# Mutating a minibinder against the protein component of ribonuclease P

The target is the protein component of an alphaproteobacterial ribonuclease P, the enzyme that trims the 5′ leader from precursor tRNAs. The site combines helices, strands and loops, and is rich in arginine and lysine, with nonpolar side chains among them.

Target sequence: MDRLRQRADFLAVANGARANSTAFVLQGLRRDDDGPIRVGFTVTKKNGTATERNRIRRRLREVVKRVDVISMRPHHDYVLVGRRDALTRDFATMLDDLRSALRRLDRPAPKVPDKARNPNGMTRPLR

Starting minibinder, 78 residues: MQYFYADVDEDTAKKLYKAFKDDYKDDIIDIKEDDELPLYKVELNGETYSFLYIEDYGLAVSSDGKEDISPYFEKLLQ

Predicted structure:
């Protein structure tokens, strides 16, 4: 499991799938290569001071280090977008949150009936 | 096209994005803004521009078109 470090890869993952959790947003994107799982971490300024944001990143890195590798998929990039709750949320709870978020990213979207299409726009069902 | 500006902070990235929207307002046909990621997408003339600020990495912009508008962004950042 490697660290995601390049801006292009963060931008690509941001356009991929997402799953919300209390302490973070999990993003994921499948790659078309044989490379390792890569994980990145970001925290926006609205979630705390620089010291608090560094602590959020550290706590989320630790959660990822302890998650079962079977919960993650090969050939994937993941990003955790940290939220302020990660400063204080119980560690075992965050670990369960990550497992749940990973399952939600991998789950096929339920079938949703198509909405009527508008010539000037489209309403997309959730997948 | 991809544009990367390492020395841009979050406030400057927001100002650049706002300037882009204002300068191209007559050409824009759709805007999708996600403040949580944050990811801002603007569609104009069949091209989509994606703006992402990444803590500690700066501003990343991409488009699905072939036109290179880096002189425009560089002028805004002066």

All structures and effects on binding here are computed, not measured. Each candidate is made from the baseline, the best design so far, and compared with it.

## Thr12Glu + Ala60Met

The binder's helical Thr12 has no steady target contact, while Ala60, on a strand, rests against target Leu11. Provided both mutations are present, the binder's hold is predicted to tighten, and this becomes the baseline.

Glu12 makes no steady contact either, but Met60 reaches target Arg7 as well as Leu11. The pose shifts, bringing binder Ile54 onto target Thr42 and breaking the salt bridge from binder Glu36 to target Lys46, among other changes. Methionine plausibly covers more nonpolar surface, though its contribution is not isolated.

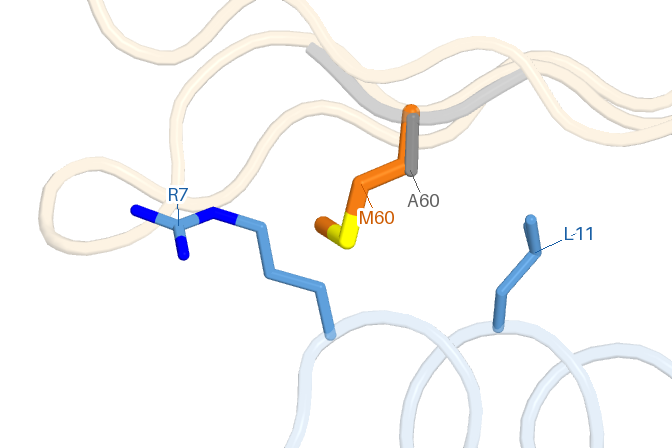
Ala60Met beside target Arg7 and Leu11, with the old binder overlaid on the new pose, the old side chain gray, the new one orange and target residues blue. Here and below, any dashes link polar atoms that lie close in one sampled model; the text counts only contacts that most of the models share.

## Asp27Asn + Val61Thr

Binder Asp27 grazes Met122, Thr123 and Arg124 in the target's tail, and Val61 grazes target Leu11. The pair makes little difference to predicted binding and is not kept.

Asn27 has no steady contact, and Thr61 remains marginal. In a shifted pose, binder Phe4 leaves target Arg7 and Ala8 while its neighbours pick up contacts, which may compensate.

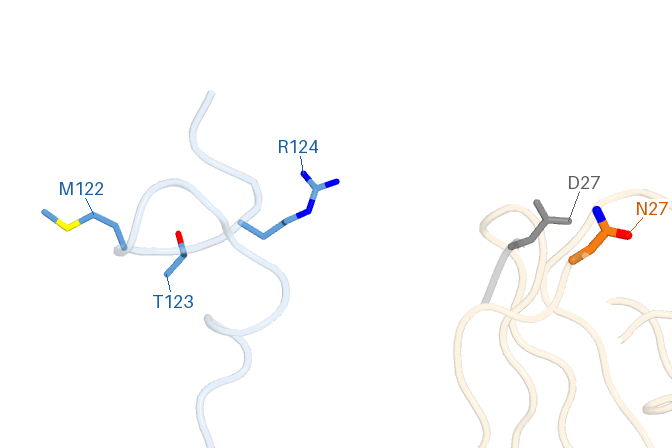
Asp27Asn with target Met122, Thr123 and Arg124.

## Asp26Glu

Asp26, in the binder's first helix, only brushes target Asn118. With Asp26Glu applied, binding is expected to be maintained, so the baseline stays. Glu26 keeps the charge and finds no steady partner, suggesting a peripheral position.

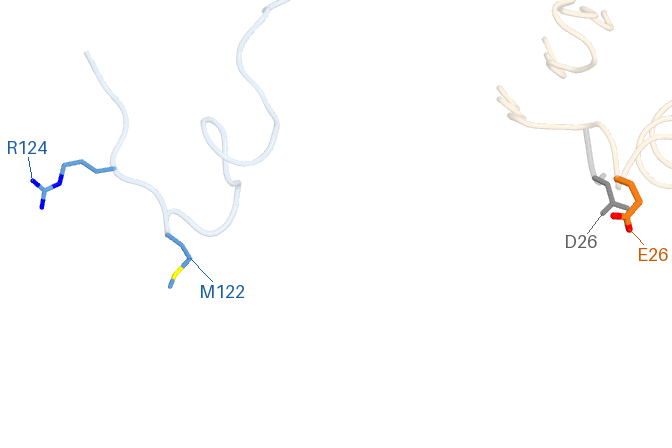
Asp26Glu with target Met122 and Arg124.

## Leu37Ser

Leu37, in a binder loop, lies against target Arg18 and Gln27. The predicted verdict on Leu37Ser is an equivalent binder, and it is set aside.

Ser37 hydrogen-bonds to Arg18 and, through its backbone, to Gln27, while binder Glu36 regains its salt bridge to target Lys46. Polar contacts may make up for the lost packing.

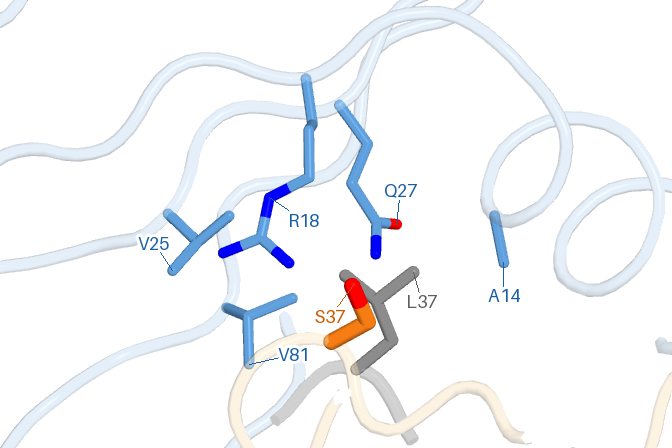
Leu37Ser with target Ala14, Arg18, Val25, Gln27 and Val81.

## Asn45Gln

The binder's loop residue Asn45 contacts target Thr123 and Arg124, hydrogen-bonding to the latter's backbone. After Asn45Gln, predicted affinity is about the same, and the baseline stands. Gln45 merely skims target Gly121, so those tail contacts seem dispensable.

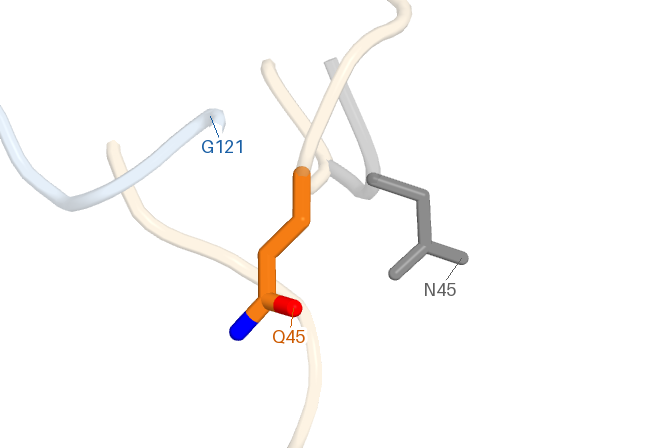
Asn45Gln with target Gly121, the old binder overlaid on the new pose.

## Asp30Asn

Asp30, on a binder strand, makes glancing contact with target Lys115. The change is computed to be neutral for binding and is dropped. Asn30 has no steady contact, and the acid was probably too loosely engaged to matter.

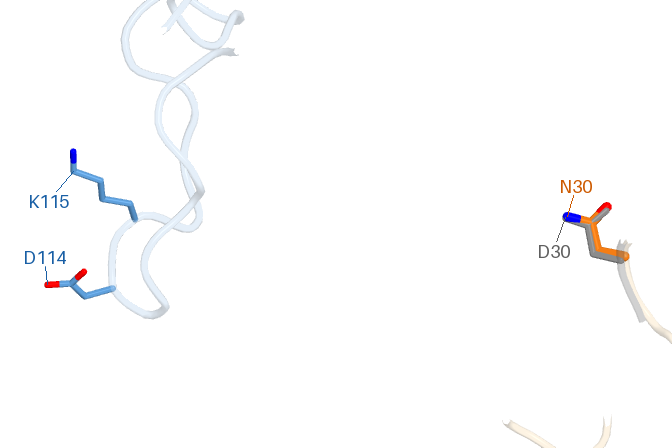
Asp30Asn with target Asp114 and Lys115.

## Ile54Thr

Binder Ile54 sits on a strand against target Phe10 and Thr42. With threonine there, the hold is predicted to loosen, so isoleucine stays.

No reliable pose emerges from which to read contacts. Threonine is also β-branched, but smaller and polar, and probably covers the phenyl ring less well.

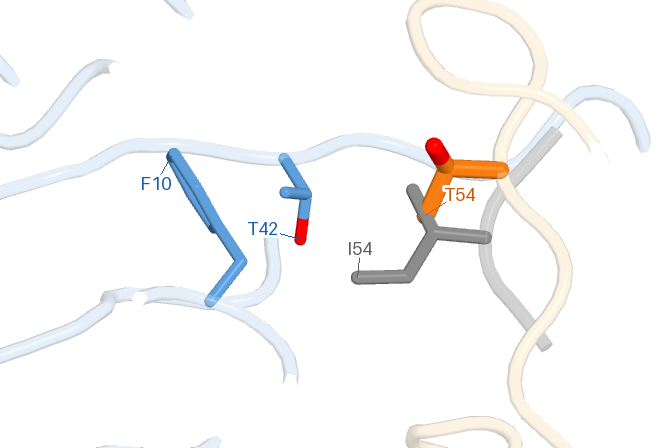
Ile54Thr with target Phe10 and Thr42.

## Glu55Ala

Glu55, in the adjoining binder loop, lies against target Lys45 and forms a salt bridge with Arg53. Glu55Ala greatly impairs predicted binding and is rejected.

The pose is again uncertain. Alanine has neither the reach nor the charge to pair with arginine, so losing that bridge is the likely cost.

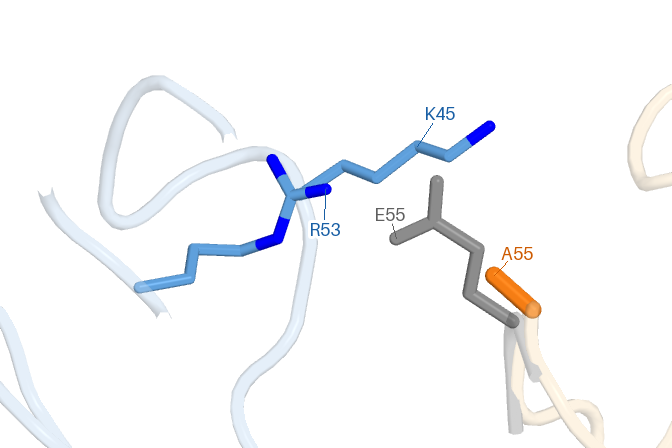
Glu55Ala with target Lys45 and Arg53.

## Ser62Asp

Ser62, on a binder strand, touches target Leu11. With aspartate in its place, binding is presumably maintained, and the baseline is unchanged.

Asp62 still touches Leu11, as binder Gln2 now does too. This position may be exposed enough for a carboxylate to stay hydrated.

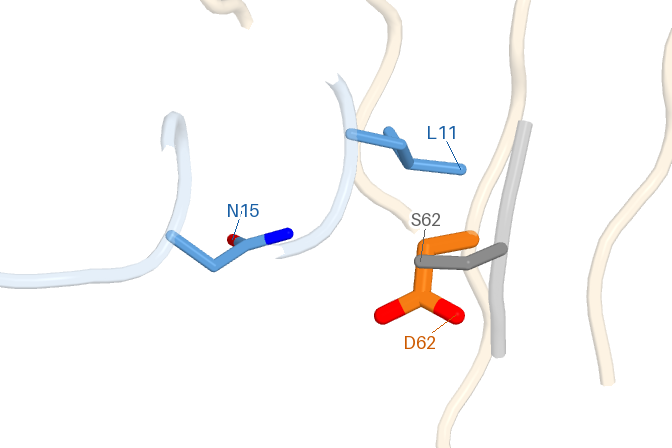
Ser62Asp with target Leu11 and Asn15.

## Met60Glu

Binder Met60 covers target Arg7 and Leu11. For Met60Glu, the predicted verdict is a severely impaired binder, and methionine is retained.

The complex cannot be modelled with confidence. Although the nearby arginine might invite an acid, the position seems to need nonpolar packing, and burying a carboxylate against leucine would be costly.

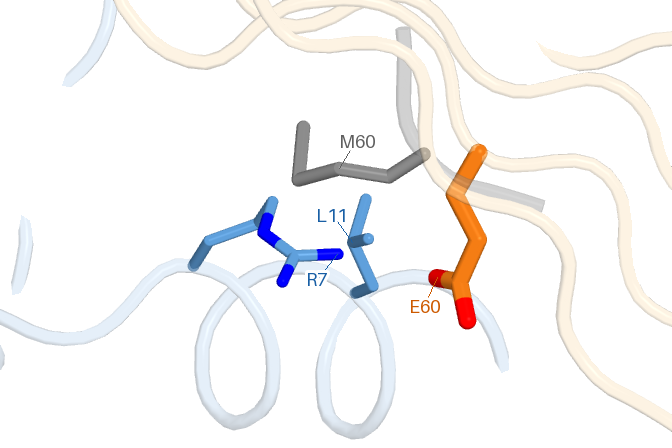
Met60Glu with target Arg7 and Leu11.

## Tyr24Phe

The binder's helical Tyr24 leans on target Leu126 and hydrogen-bonds to the backbone of Arg127. After Tyr24Phe, computed affinity is essentially the same, and the mutation is not adopted. Phe24 lacks the hydroxyl and has no steady contact, again suggesting that the tail contributes little.

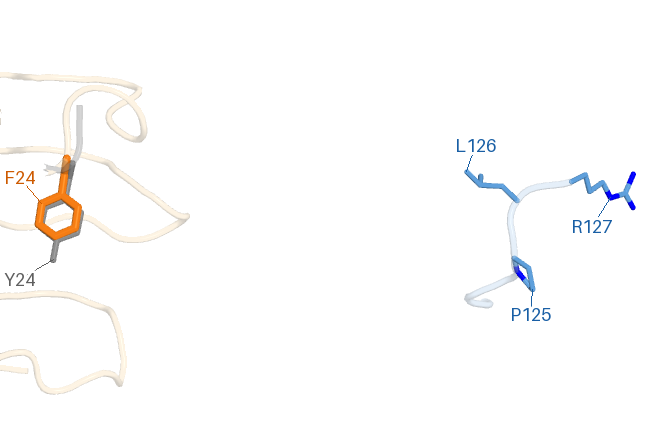
Tyr24Phe with target Pro125, Leu126 and Arg127.

## Ala6Pro

Ala6, in the loop after the binder's first strand, just brushes target Arg7. The change helps predicted binding and enters the baseline.

Pro6 is equally marginal, but binder Pro38 now meets target Thr44, and binder Leu52 meets target Phe10. Proline restricts the backbone, so it may act indirectly by steadying the loop.

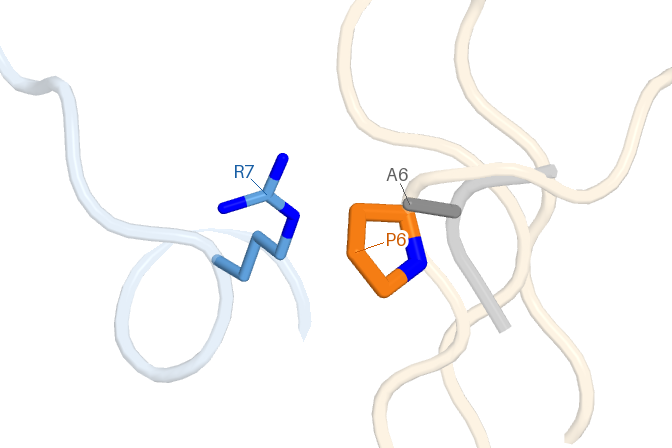
Ala6Pro with target Arg7.

## Asp56Gly

The binder's loop residue Asp56, which initially paired with target Arg57, now only skims Arg7. With glycine there, the hold is predicted to tighten, and the mutation is carried forward.

Gly56 also skims Arg7, and binder Leu52 loses target Phe10, so the contacts do not explain the gain. Glycine may ease the turn beside binder Glu55.

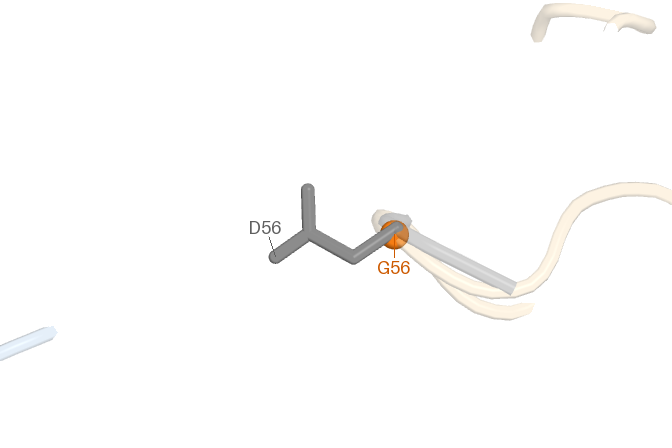
Asp56Gly, with no target residue close enough to be drawn.

## Pro38Ala + Ser50Leu

On two binder strands, Pro38 lightly touches target Thr44 and Ser50 hydrogen-bonds to target Asn15. Together the mutations greatly improve predicted binding, giving a new baseline.

Ala38 stays marginal, whereas Leu50 packs against target Leu11 and Asn15. The pose shifts: binder Glu10 and Asp11 engage target Lys45, while binder Glu55 leaves it and contacts with target Lys46 and Gln27 are lost. Leucine plausibly extends the hydrophobic face, and alanine may regularize its strand, but their effects cannot be separated.

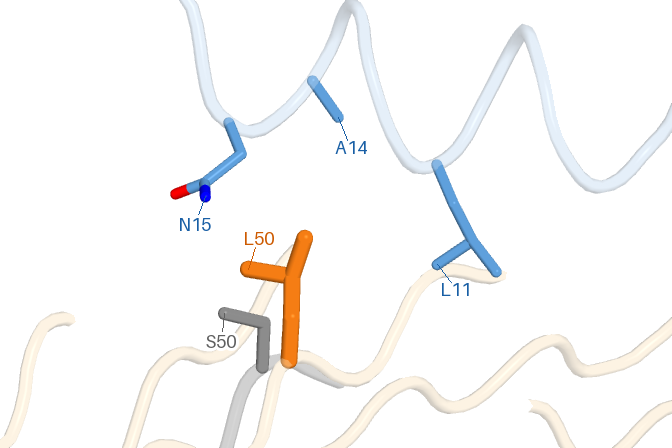
Ser50Leu with target Leu11, Ala14 and Asn15.

## Asp34Ala + Leu50Phe

Binder Asp34, on a strand, forms a salt bridge with target Arg18, and Leu50 covers target Leu11 and Asn15. With both mutations applied, predicted binding is sharply reduced, and the pair is discarded.

Ala34 has no steady contact, while Phe50 adds target Ala14 to the leucine's partners. The lost bridge, an overly bulky ring, or both could be responsible.

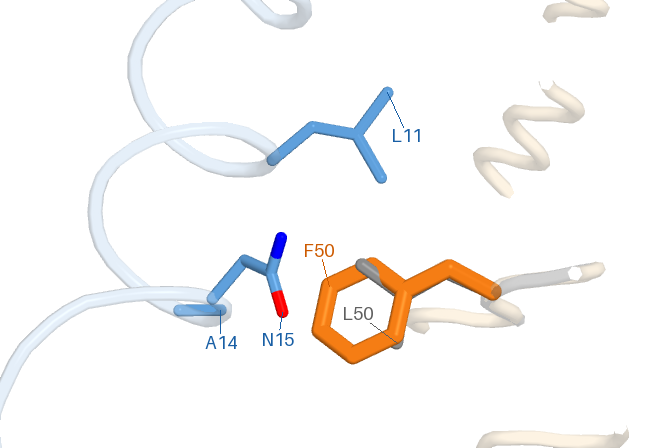
Leu50Phe with target Leu11, Ala14 and Asn15, the old binder overlaid on the new pose.

## Pro6Ala + Leu37Ala

Binder Pro6 grazes target Arg7, and Leu37 now rests on target Val25 and Val81. The predicted verdict is an impaired binder, so neither mutation is kept.

Ala6 still grazes Arg7, and Ala37 retains only Val81. Undoing the helpful proline could account for the decline. Reduced packing may add to it, although serine was tolerated at 37 in an earlier pose.

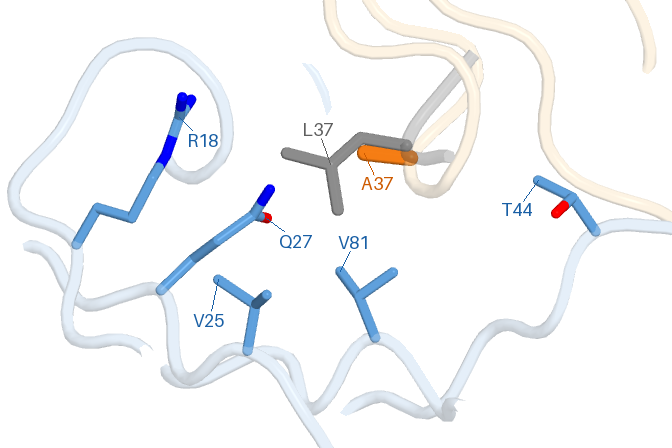
Leu37Ala with target Arg18, Val25, Gln27, Thr44 and Val81.

## Leu52Met

Leu52, on a binder strand, nestles against target Phe10, Leu11 and Ala14. After Leu52Met, predicted affinity is much lower, and leucine stays.

Met52 has the same partners, and binder Leu50 loses target Asn15, which hardly explains so large a drop. Branched leucine may fit this spot better than flexible methionine.

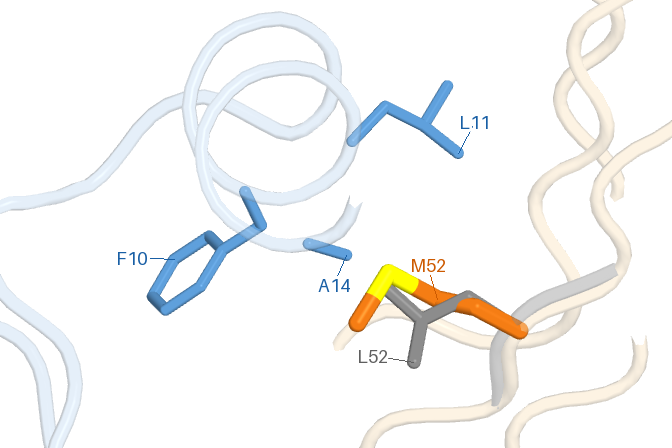
Leu52Met with target Phe10, Leu11 and Ala14.

## Leu39Lys

Leu39, on a binder strand, touches target Ala14. The change is predicted to be neutral, leaving the baseline in place.

Lys39 hydrogen-bonds to the backbone of Ala14, perhaps offsetting the lost packing. Binder Leu50 again loses target Asn15, so that contact alone seems inessential.

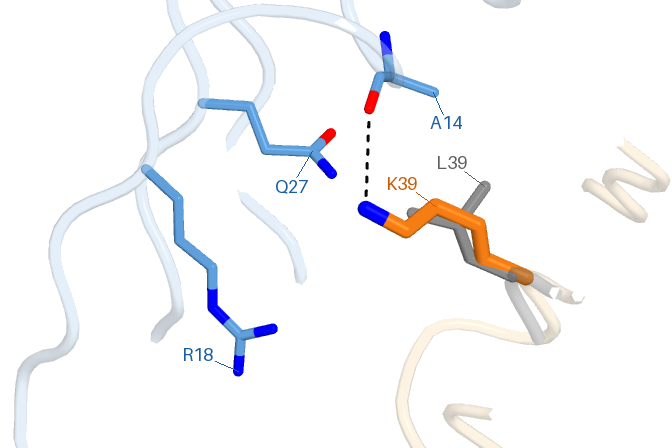
Leu39Lys with target Ala14, Arg18 and Gln27.

## What this target wants from a binder

The best design carries Ala6Pro + Thr12Glu + Pro38Ala + Ser50Leu + Asp56Gly + Ala60Met. It is predicted to bind far better than the start, through a confidently modelled interface.

Final sequence: MQYFYPDVDEDEAKKLYKAFKDDYKDDIIDIKEDDELALYKVELNGETYLFLYIEGYGLMVSSDGKEDISPYFEKLLQ

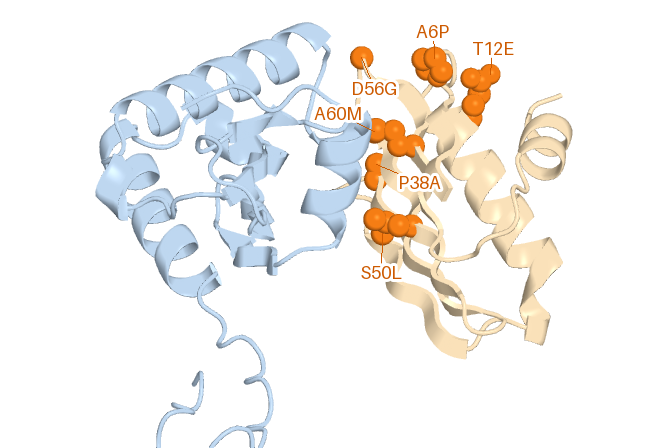
The final complex, with the target pale blue, the binder pale orange and side chains that differ from the start as orange spheres.

The predictions favor a nonpolar sheet face over target Arg7, Phe10, Leu11 and Ala14, built from binder Leu52, Ile54, Met60 and probably Leu50. Binder Phe4 and Tyr57 also pack here, though neither was mutated.

Around that face, they favor acids placed against basic residues. The best supported is binder Glu55, which finally pairs with target Arg53 and Arg57. Binder Asp11, Asp34 and Glu36 pair with target Lys45, Arg18 and Arg83, respectively, but were not tested individually. The binder's loops do better with Pro6 and Gly56, perhaps through backbone geometry.

The predictions argue against threonine at binder position 54, glutamate at 60, methionine at 52, alanine at 55, and combining Asp34Ala with Leu50Phe. Positions 37, 39 and 62 tolerated the polar residues tried, and conservative changes facing the target's tail offered no predicted gain.